# Side-chain edits in a nanobody designed against Pseudidiomarina arsenate reductase

Target, arsenate reductase: MVVNTSQPILYGIPNCDTVKKAERWLNQHGIAYSFHDIRKQPLSKEQWQALVTLVGSEAIINKRSTSWRGLSESEQQLASSEAVVNLLQLHPTLMKRPLVTPIAATKPETFVIGFKEAVWAQEFQTA

Starting binder, a nanobody: QVQLQESGGGLVQAGGSLRLSCAASGSISGSFTVGWYRQAPGKQRELVAVIVSKRTEYADSVKGRFTISRDNAKNTVYLQMDSLRPEDTAVYYCNAIRSRGPLEVYWGQGTQVTVSS

Structure prediction before any mutation:
């Protein structure tokens, strides 16, 4: 019986340098994945909520982005996960890129976010 | 193919309790999140509670009153609703997101909860 056939999804934007670095690393290490362009194929509110809850409201937001700097002070407070989801629907580039989940087919709660080679080496090795 | 069916709704007086159940047909093995949303007449559907793995998250308006839980052996998700208020009146929908790589979204048909003052 086939137990699990899923593979990681990389959420990002194709012309982002950090995303390109992550893709090269995955290819070099023989890790199969599918790319999801969060701008061209927008996620639903429910899909964003799932990712925000998985990663955490603070951890999923890229505070170095131009989109972040354009937010009001109240929006920057990230007052609730629903508020964060609403921001991500309007400004998907607020998401720290890339987000890869799952890392392990049998552990759907596993993820990495933002490309850091040492972290990714450890997380994919122990998966 | 996952089908979700809610039950346990009804009429209750303010301060009362209800327990909603969401039975899944087909495997929810590998489900990434399970959750409850609600929609009051004339309003948009809003998050009530969600489980991702071992973590839960609740809307501010229900924290301390509602508890989401999951029984994988029975393929069922529950929402225990205590200290109900008239503003909790809504149709409650079960939601599941299964990760097979892509995030697959499944909804139930809803169950009505009416809280009278």
């Amino acid at each position: 019986m086939v137990v699990n056939t899923s593979q990681p999804i990389l959420y990002g934007i194709p012309n982002c340098d950090t995303v390109k670095k992550a893709e090269r690393w995955l290819n070099q290490h023989g890790i199969a994945y599918s790319f999801h362009d969060i701008r061209k194929q927008p996620l639903s509110k429910e899909q964003w909520q799932a990712l925000v809850t998985l990663v955490g409201s603070e951890a999923i937001i890229n505070k170095r982005s131009t989109s972040w700097r354009g937010l009001s002070e109240s929006e920057q407070q990230l007052a609730s996960s629903e508020a964060v989801v609403n921001l991500l629907q309007l400004h998907p580039t607020l998401m720290k890129r890339p987000l890869v989940t799952p890392i392990a087919a049998t552990k759907p709660e596993t993820f990495v976010i933002g490309f850091k080679e040492a972290v990714w080496a450890q997380e994919f090795q122990t998966a | 193919q996952v089908q979700l069916q809610e039950s346990g709704g009804g009429l209750v007086q303010a301060g009362g309790s209800l327990r909603l159940s969401c039975a899944a047909s087909g495997s929810i093995s590998g489900s990434f999140t399970v959750g409850w949303y609600r929609q009051a007449p004339g309003k948009q559907r809003e998050l009530v509670a969600v489980i991702v793995s071992k973590r839960t998250e609740y809307a501010d308006s229900v924290k301390g009153r509602f508890t989401i839980s999951r029984d994988n052996a029975k393929n069922t998700v529950y929402l225990q609703m205590d200290s109900l208020r008239p503003e909790d009146t809504a149709v409650y929908y079960c939601n599941a997101i299964r990760s097979r790589g892509p995030l697959e979204v499944y909804w139930g048909q809803g169950t009505q909860v009416t809280v009278s003052s």

The site centres on a target helix carrying Glu46, Gln47, Gln49, Ala50, Leu51, Thr53 and Leu54. The binder's CDR2 lies against Thr53 and Leu54, its framework meets Glu46 and Gln49, and CDR3 reaches across Gln47 to the strand bearing Tyr11. Numbering is sequential along each chain and follows no antibody scheme. All structures and outcomes here are model predictions, unverified by experiment. Each mutant is made from the running best and compared with it; edited residues are always the binder's.

Mutant 1. Pro102→Ala and Leu103→Tyr alter CDR3. The proline grazes target Ile9, while the leucine packs against target Tyr11, Gln47 and Leu51 and hydrogen-bonds to Gln47 through its backbone. When both edits are applied, predicted contact with the target weakens sharply, and they are dropped. The model cannot place this binder reliably. Tyrosine may be too bulky for the leucine's space, or the loop may miss the rigid proline.

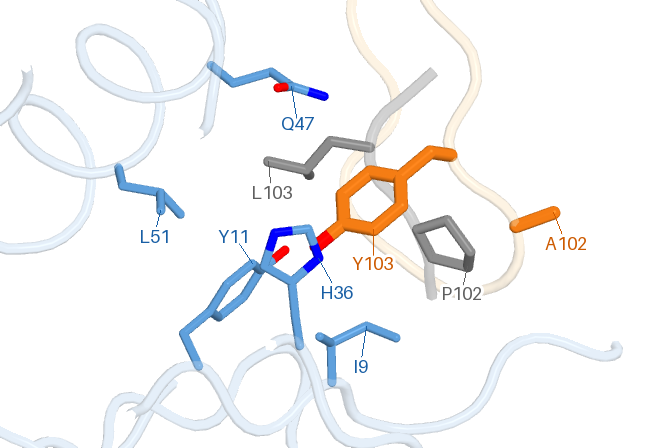
Leu103→Tyr and Pro102→Ala, laid onto the earlier pose near target Ile9, Tyr11, Gln47 and Leu51, with old side chains gray, new ones orange and target residues blue. Only one of the repeated predictions is pictured each time, with dashes for its possible hydrogen bonds; the text counts only contacts that most of the models share.

Mutant 2. Ser99→Leu replaces a CDR3 serine that only brushes target Pro102. As far as binding the target goes, the edit is predicted to be beneficial, and it enters the running best. The leucine lightly touches target Ile9, Tyr11, Ala50, Leu51 and Thr101, a largely nonpolar patch that it probably fills better than serine. Hydrogen bonds also appear from binder Leu47's backbone to target Glu82 and from binder Arg100 to the backbone of target Ala105.

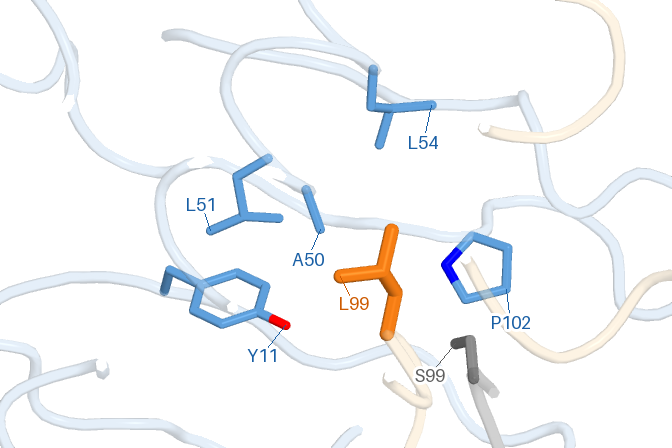
Ser99→Leu among target Tyr11, Ala50, Leu51, Leu54 and Pro102.

Mutant 3. Gly30→Ser adds a side chain in CDR1, where the glycine skims target Pro108. Predicted binding after the edit is about the same, so the running best stands. The serine makes only glancing contact with target Pro108 and Glu109, suggesting a peripheral position. Binder Arg55 gains a hydrogen bond to target Thr53's backbone, while those gained in mutant 2 disappear.

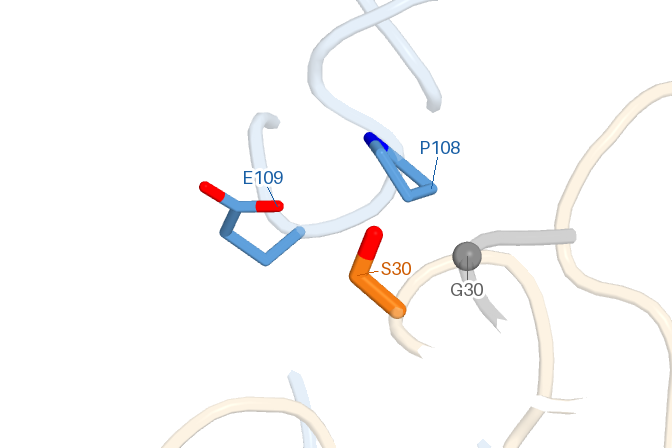
Gly30→Ser beside target Pro108 and Glu109.

Mutant 4. Gly30→Ile is paired with Leu99→Glu. The glycine lies near target Pro108, and the leucine at the patch around target Ala50 and Leu51. When these edits are applied, contact with the target should weaken greatly, and neither is kept. No dependable pose emerges. Burying a carboxylate among nonpolar groups is the likelier cost, although the isoleucine is not tested separately.

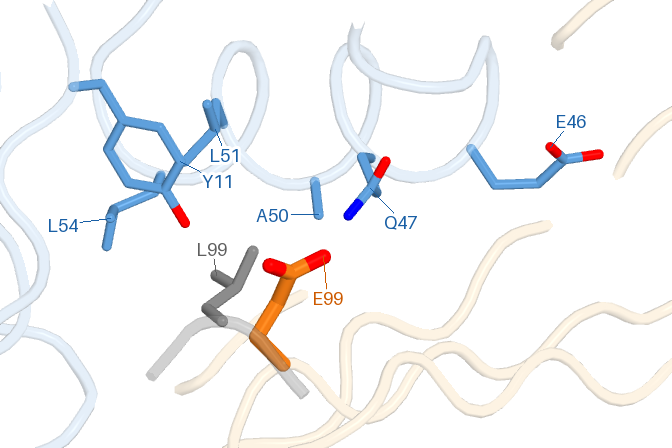
Leu99→Glu with target Tyr11, Ala50, Leu51 and Leu54.

Mutant 5. Gly30→Ala accompanies Asn95→Tyr, at the base of CDR3. The glycine grazes target Pro108, and the asparagine rests on target Glu46. For target binding, the pair is predicted to be roughly neutral, and it is not carried forward. Each new residue keeps its predecessor's partner, so the added bulk apparently achieves little. Binder Ser53 gains a hydrogen bond to target Glu109, while binder Leu103 leaves target Tyr11.

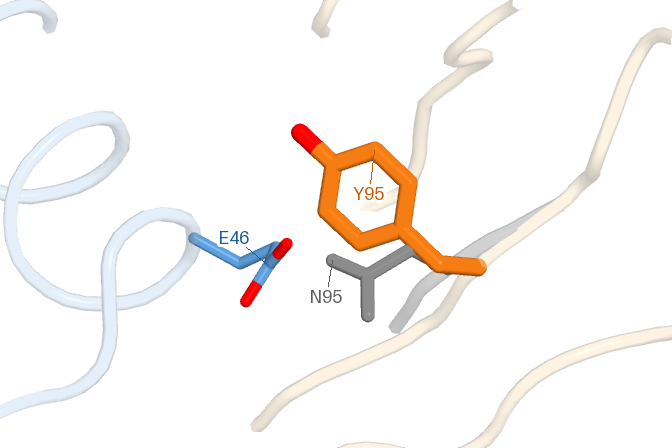
Asn95→Tyr beside target Glu46.

Mutant 6. Gly101→Arg and Pro102→Ile change the tip of CDR3. The glycine forms a backbone-to-backbone hydrogen bond with target Gln7, and the proline sits against target Val3. Modelled binding after these edits is much weaker, and both are discarded. The arginine loses the Gln7 bond and just reaches target Ile9, while the isoleucine lies on target Tyr11 and Leu51. The loop seems to have shifted away from a useful anchor.

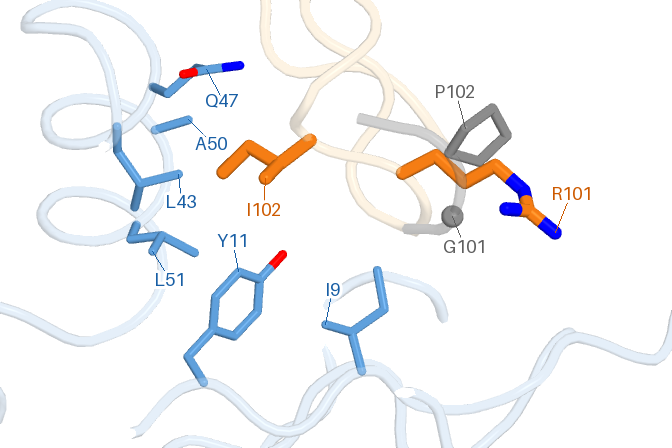
Gly101→Arg and Pro102→Ile near target Ile9, Tyr11 and Leu51, with the old binder laid onto the new pose.

Mutant 7. Arg55→Ser in CDR2 comes with Ile97→Thr in CDR3. The arginine lightly contacts target Thr53, Leu54 and Val55, and the isoleucine packs against target Glu46 and Gln47. When the pair is applied, contact with the target should weaken, so the running best is unchanged. The serine only brushes Thr53, and the threonine retains only Gln47. Both side chains are smaller and probably cover the helix less well; either could be responsible.

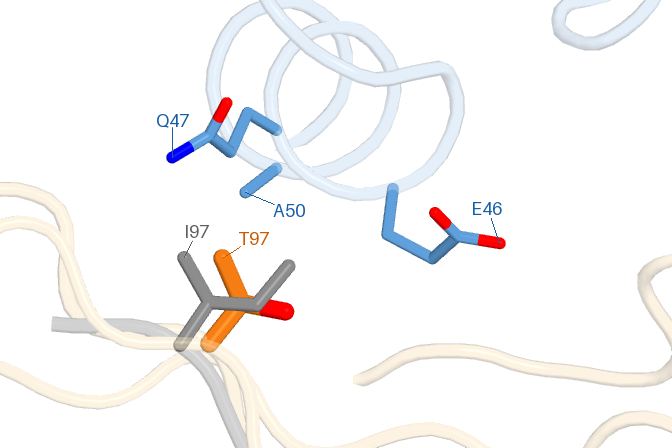
Ile97→Thr with target Glu46, Gln47 and Ala50.

Mutant 8. Gly30→Phe puts an aromatic ring where the glycine skims target Pro108. As far as predicted binding goes, the edit is about neutral, and it is set aside. Even phenylalanine makes no more than slight contact with Pro108. Together with the serine and alanine results, this suggests that the position offers little to grip.

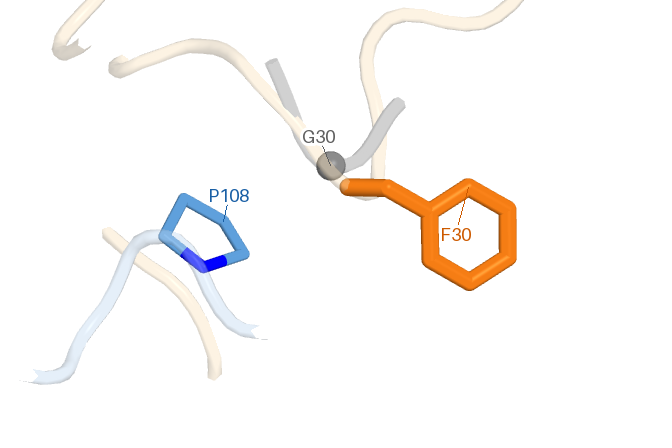
Gly30→Phe beside target Pro108.

Mutant 9. Leu103→Met replaces a CDR3 residue that, in the running best, packs against target Ile9 and Tyr11. Binding after the edit is expected to be about the same, and leucine stays. The methionine contacts target Tyr11, Gln47 and Leu51, with a backbone hydrogen bond to Gln47, while binder Glu57 loses its bonds to target Thr53 and Ser81. A flexible, nonpolar side chain of similar size appears to be an adequate substitute.

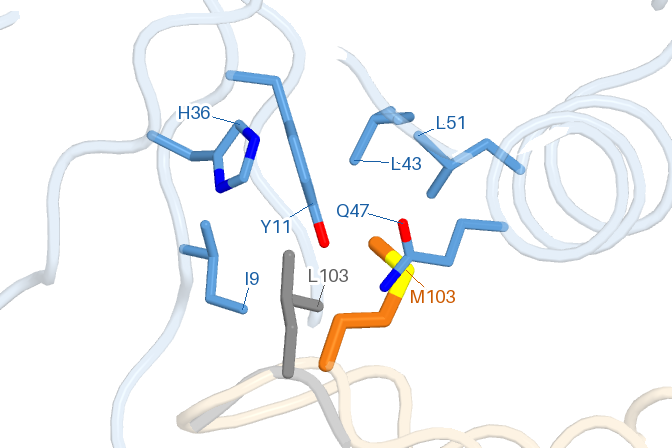
Leu103→Met among target Ile9, Tyr11, Gln47 and Leu51.

Mutant 10. Arg100→Tyr and Leu103→Asp both fall in CDR3. The arginine lies along target Thr5, Ser6, Pro102 and Pro108 and hydrogen-bonds to target Ala105's backbone; the leucine covers target Ile9 and Tyr11. When these edits are applied, contact with the target should weaken markedly, and they are rejected. The model finds no trustworthy arrangement. Aspartate plausibly clashes with the leucine's nonpolar surroundings, and tyrosine may not reproduce the arginine's reach.

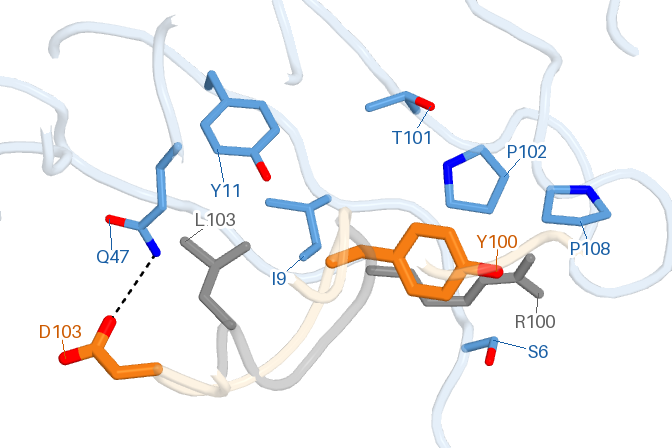
Arg100→Tyr and Leu103→Asp with target Ser6, Ile9, Tyr11, Pro102 and Pro108.

Mutant 11. Pro102→Ile, now alone, replaces the proline that rests on target Val3. For binding the target, the edit is computed to be essentially neutral, and it is not retained. The isoleucine trades Val3 for a light touch on target Ile9. The proline therefore seems dispensable, which points to Gly101→Arg, alone or in combination, as the liability in mutant 6.

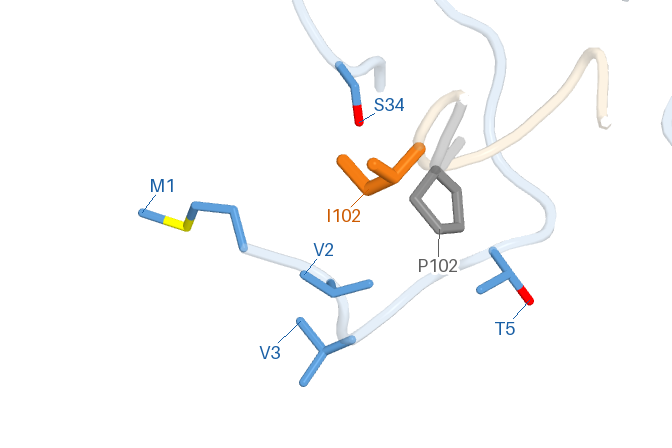
Pro102→Ile near target Val2, Val3, Thr5 and Ser34.

Mutant 12. Arg55→Lys in CDR2 is combined with Val105→Glu in CDR3. The arginine grazes target Thr53, Leu54 and Val55, and the valine packs against target Gln47. Predicted binding after these edits is much stronger, and both join the running best. The lysine packs on target Leu54 and hydrogen-bonds to its backbone. The glutamate hydrogen-bonds to target Ser44 and Gln47, despite lying near the like charge of target Glu46. Binder Arg45 forms a salt bridge with that Glu46, perhaps easing the repulsion, and binder Ser53 bonds to target Glu109. Polar anchoring at both ends of the helix may explain the gain, but neither edit is isolated.

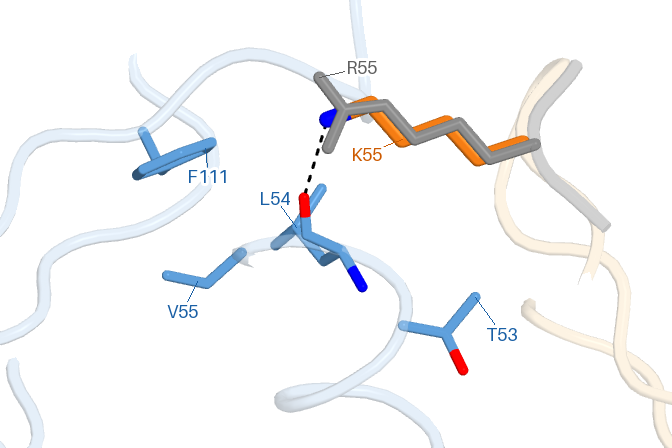
Arg55→Lys with target Thr53, Leu54, Val55 and Phe111.

Mutant 13. Ser53→Gly removes a CDR2 side chain that hydrogen-bonds to target Glu109, and Ile97→Tyr replaces one lying on target Glu46 and Gln47. When both are applied, contact with the target should weaken, and neither is kept. The glycine loses the Glu109 bond. The tyrosine bonds to target Tyr11 and packs on Gln47 and Ala50, but binder Leu99 loses target Leu51, and binder Leu103 and Glu105 lose contacts with Gln47. The ring may be crowding its neighbours.

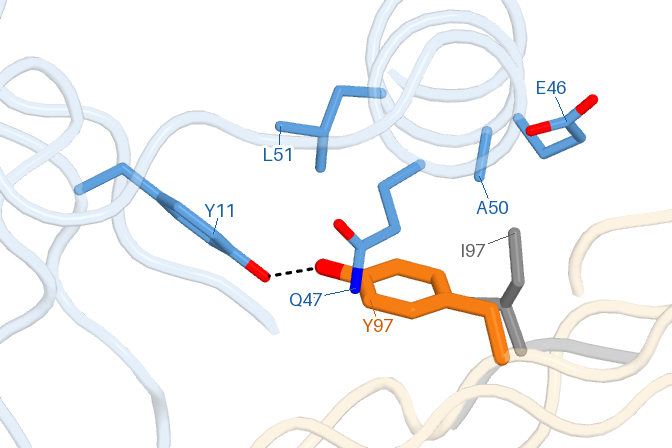
Ile97→Tyr among target Tyr11, Glu46, Gln47, Ala50 and Leu51.

Mutant 14. Arg100→Lys is paired with Leu103→Tyr. The arginine packs on target Ser6, Pro102 and Ala105 and hydrogen-bonds to the Ser6 and Ala105 backbones; the leucine contacts target Ile9 and Gln47. As far as binding goes, the pair is predicted to be highly detrimental, and it is dropped. The lysine loses the Ser6 bond and the tyrosine loses Ile9. Binder Arg45's salt bridge and binder Glu105's bond to target Ser44 also vanish. Tyrosine, shared with mutant 1, may fit poorly here, though the lysine could contribute.

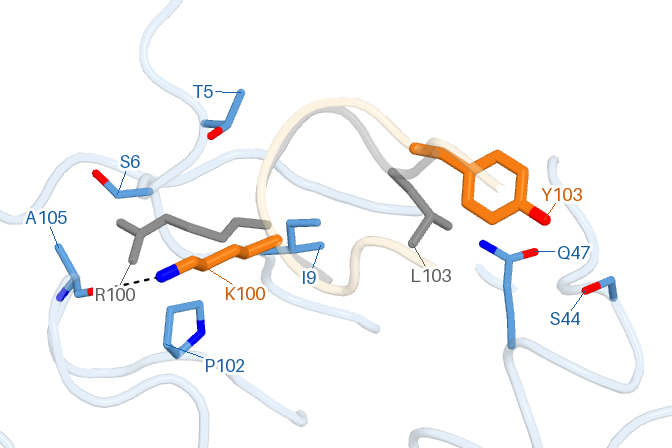
Arg100→Lys and Leu103→Tyr with target Ser6, Ile9, Gln47, Pro102 and Ala105.

Mutant 15. Thr56→Ile in CDR2 accompanies Gly101→Asn in CDR3. The threonine brushes target Thr53, and the glycine holds the backbone bond to target Gln7. Binding after these edits is predicted to be stronger, and both are carried forward. Unlike the arginine of mutant 6, asparagine preserves that bond, and it adds packing on target Gln7 and Ser34. The isoleucine has no lasting target contact, although neighbouring binder Lys55 now packs on Thr53. Asparagine is the more evident contributor, but an indirect effect of the isoleucine remains possible.

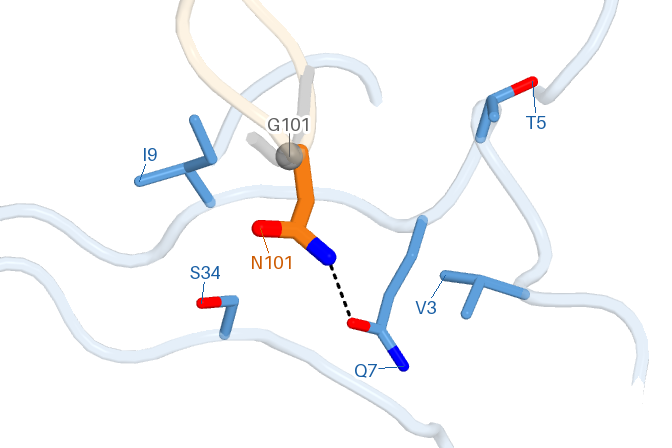
Gly101→Asn near target Thr5, Gln7, Ile9 and Ser34.

Mutant 16. Ser53→Asn and Ile97→Tyr replace the serine bonded to target Glu109 and the isoleucine lying on target Glu46 and Gln47. When they are applied, contact with the target should weaken severely, and the running best stands. No reliable pose is available to show why. Crowding by tyrosine would agree with mutant 13, but both mutants also remove Ser53.

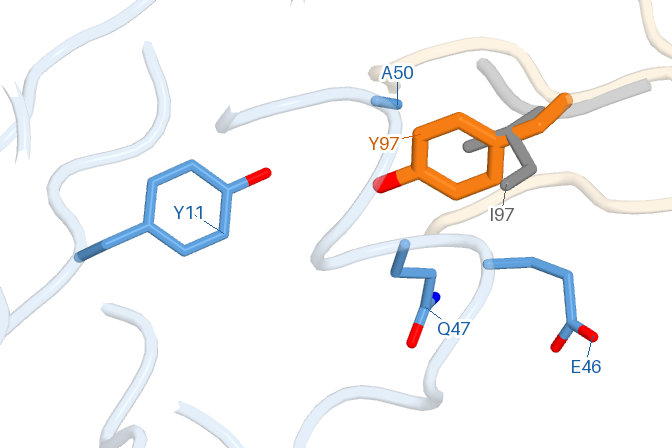
Ile97→Tyr with target Tyr11, Glu46, Gln47 and Ala50.

The best design overall is mutant 15, carrying Arg55→Lys, Thr56→Ile, Ser99→Leu, Gly101→Asn and Val105→Glu. Its interface is modelled with confidence, and its predicted binding is far stronger than the starting binder's.

Final binder: QVQLQESGGGLVQAGGSLRLSCAASGSISGSFTVGWYRQAPGKQRELVAVIVSKKIEYADSVKGRFTISRDNAKNTVYLQMDSLRPEDTAVYYCNAIRLRNPLEEYWGQGTQVTVSS

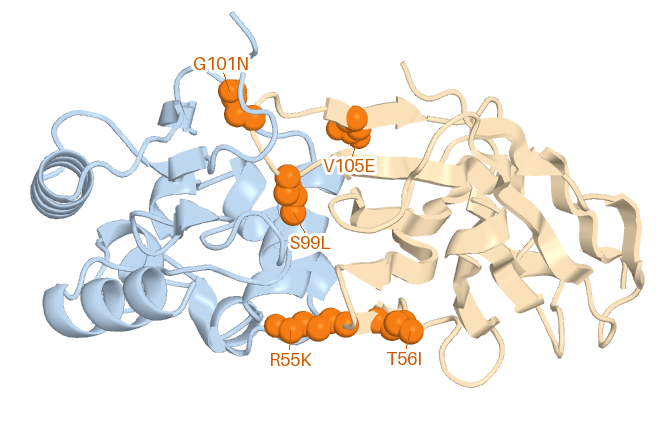
The final complex, with the target pale blue, the binder pale orange and side chains that differ from the start as orange spheres.

The predictions favor a binder that covers the target helix with moderately sized nonpolar side chains: Val50 and Val52 over target Thr53, Ile97 on target Glu46 and Gln47, Leu99 on target Ala50 and Leu51, and leucine or methionine at 103. Around these, they favor polar anchors: Lys55 to target Leu54's backbone, Glu105 to target Ser44 and Gln47, Arg45 to target Glu46, Ser53 to target Glu109, and Glu57 to target Thr53 and Ser81. At the CDR3 tip, they favor Arg100 against the target's loops and a compact residue such as Asn101 that keeps the backbone bond to target Gln7.

Binder positions 30 and 102 appear tolerant but unrewarding. The predictions disfavor acids at 99 or 103, tyrosine at 97 or 103, arginine at 101, and smaller side chains at 55 and 97, although each of these cautions rests on paired edits.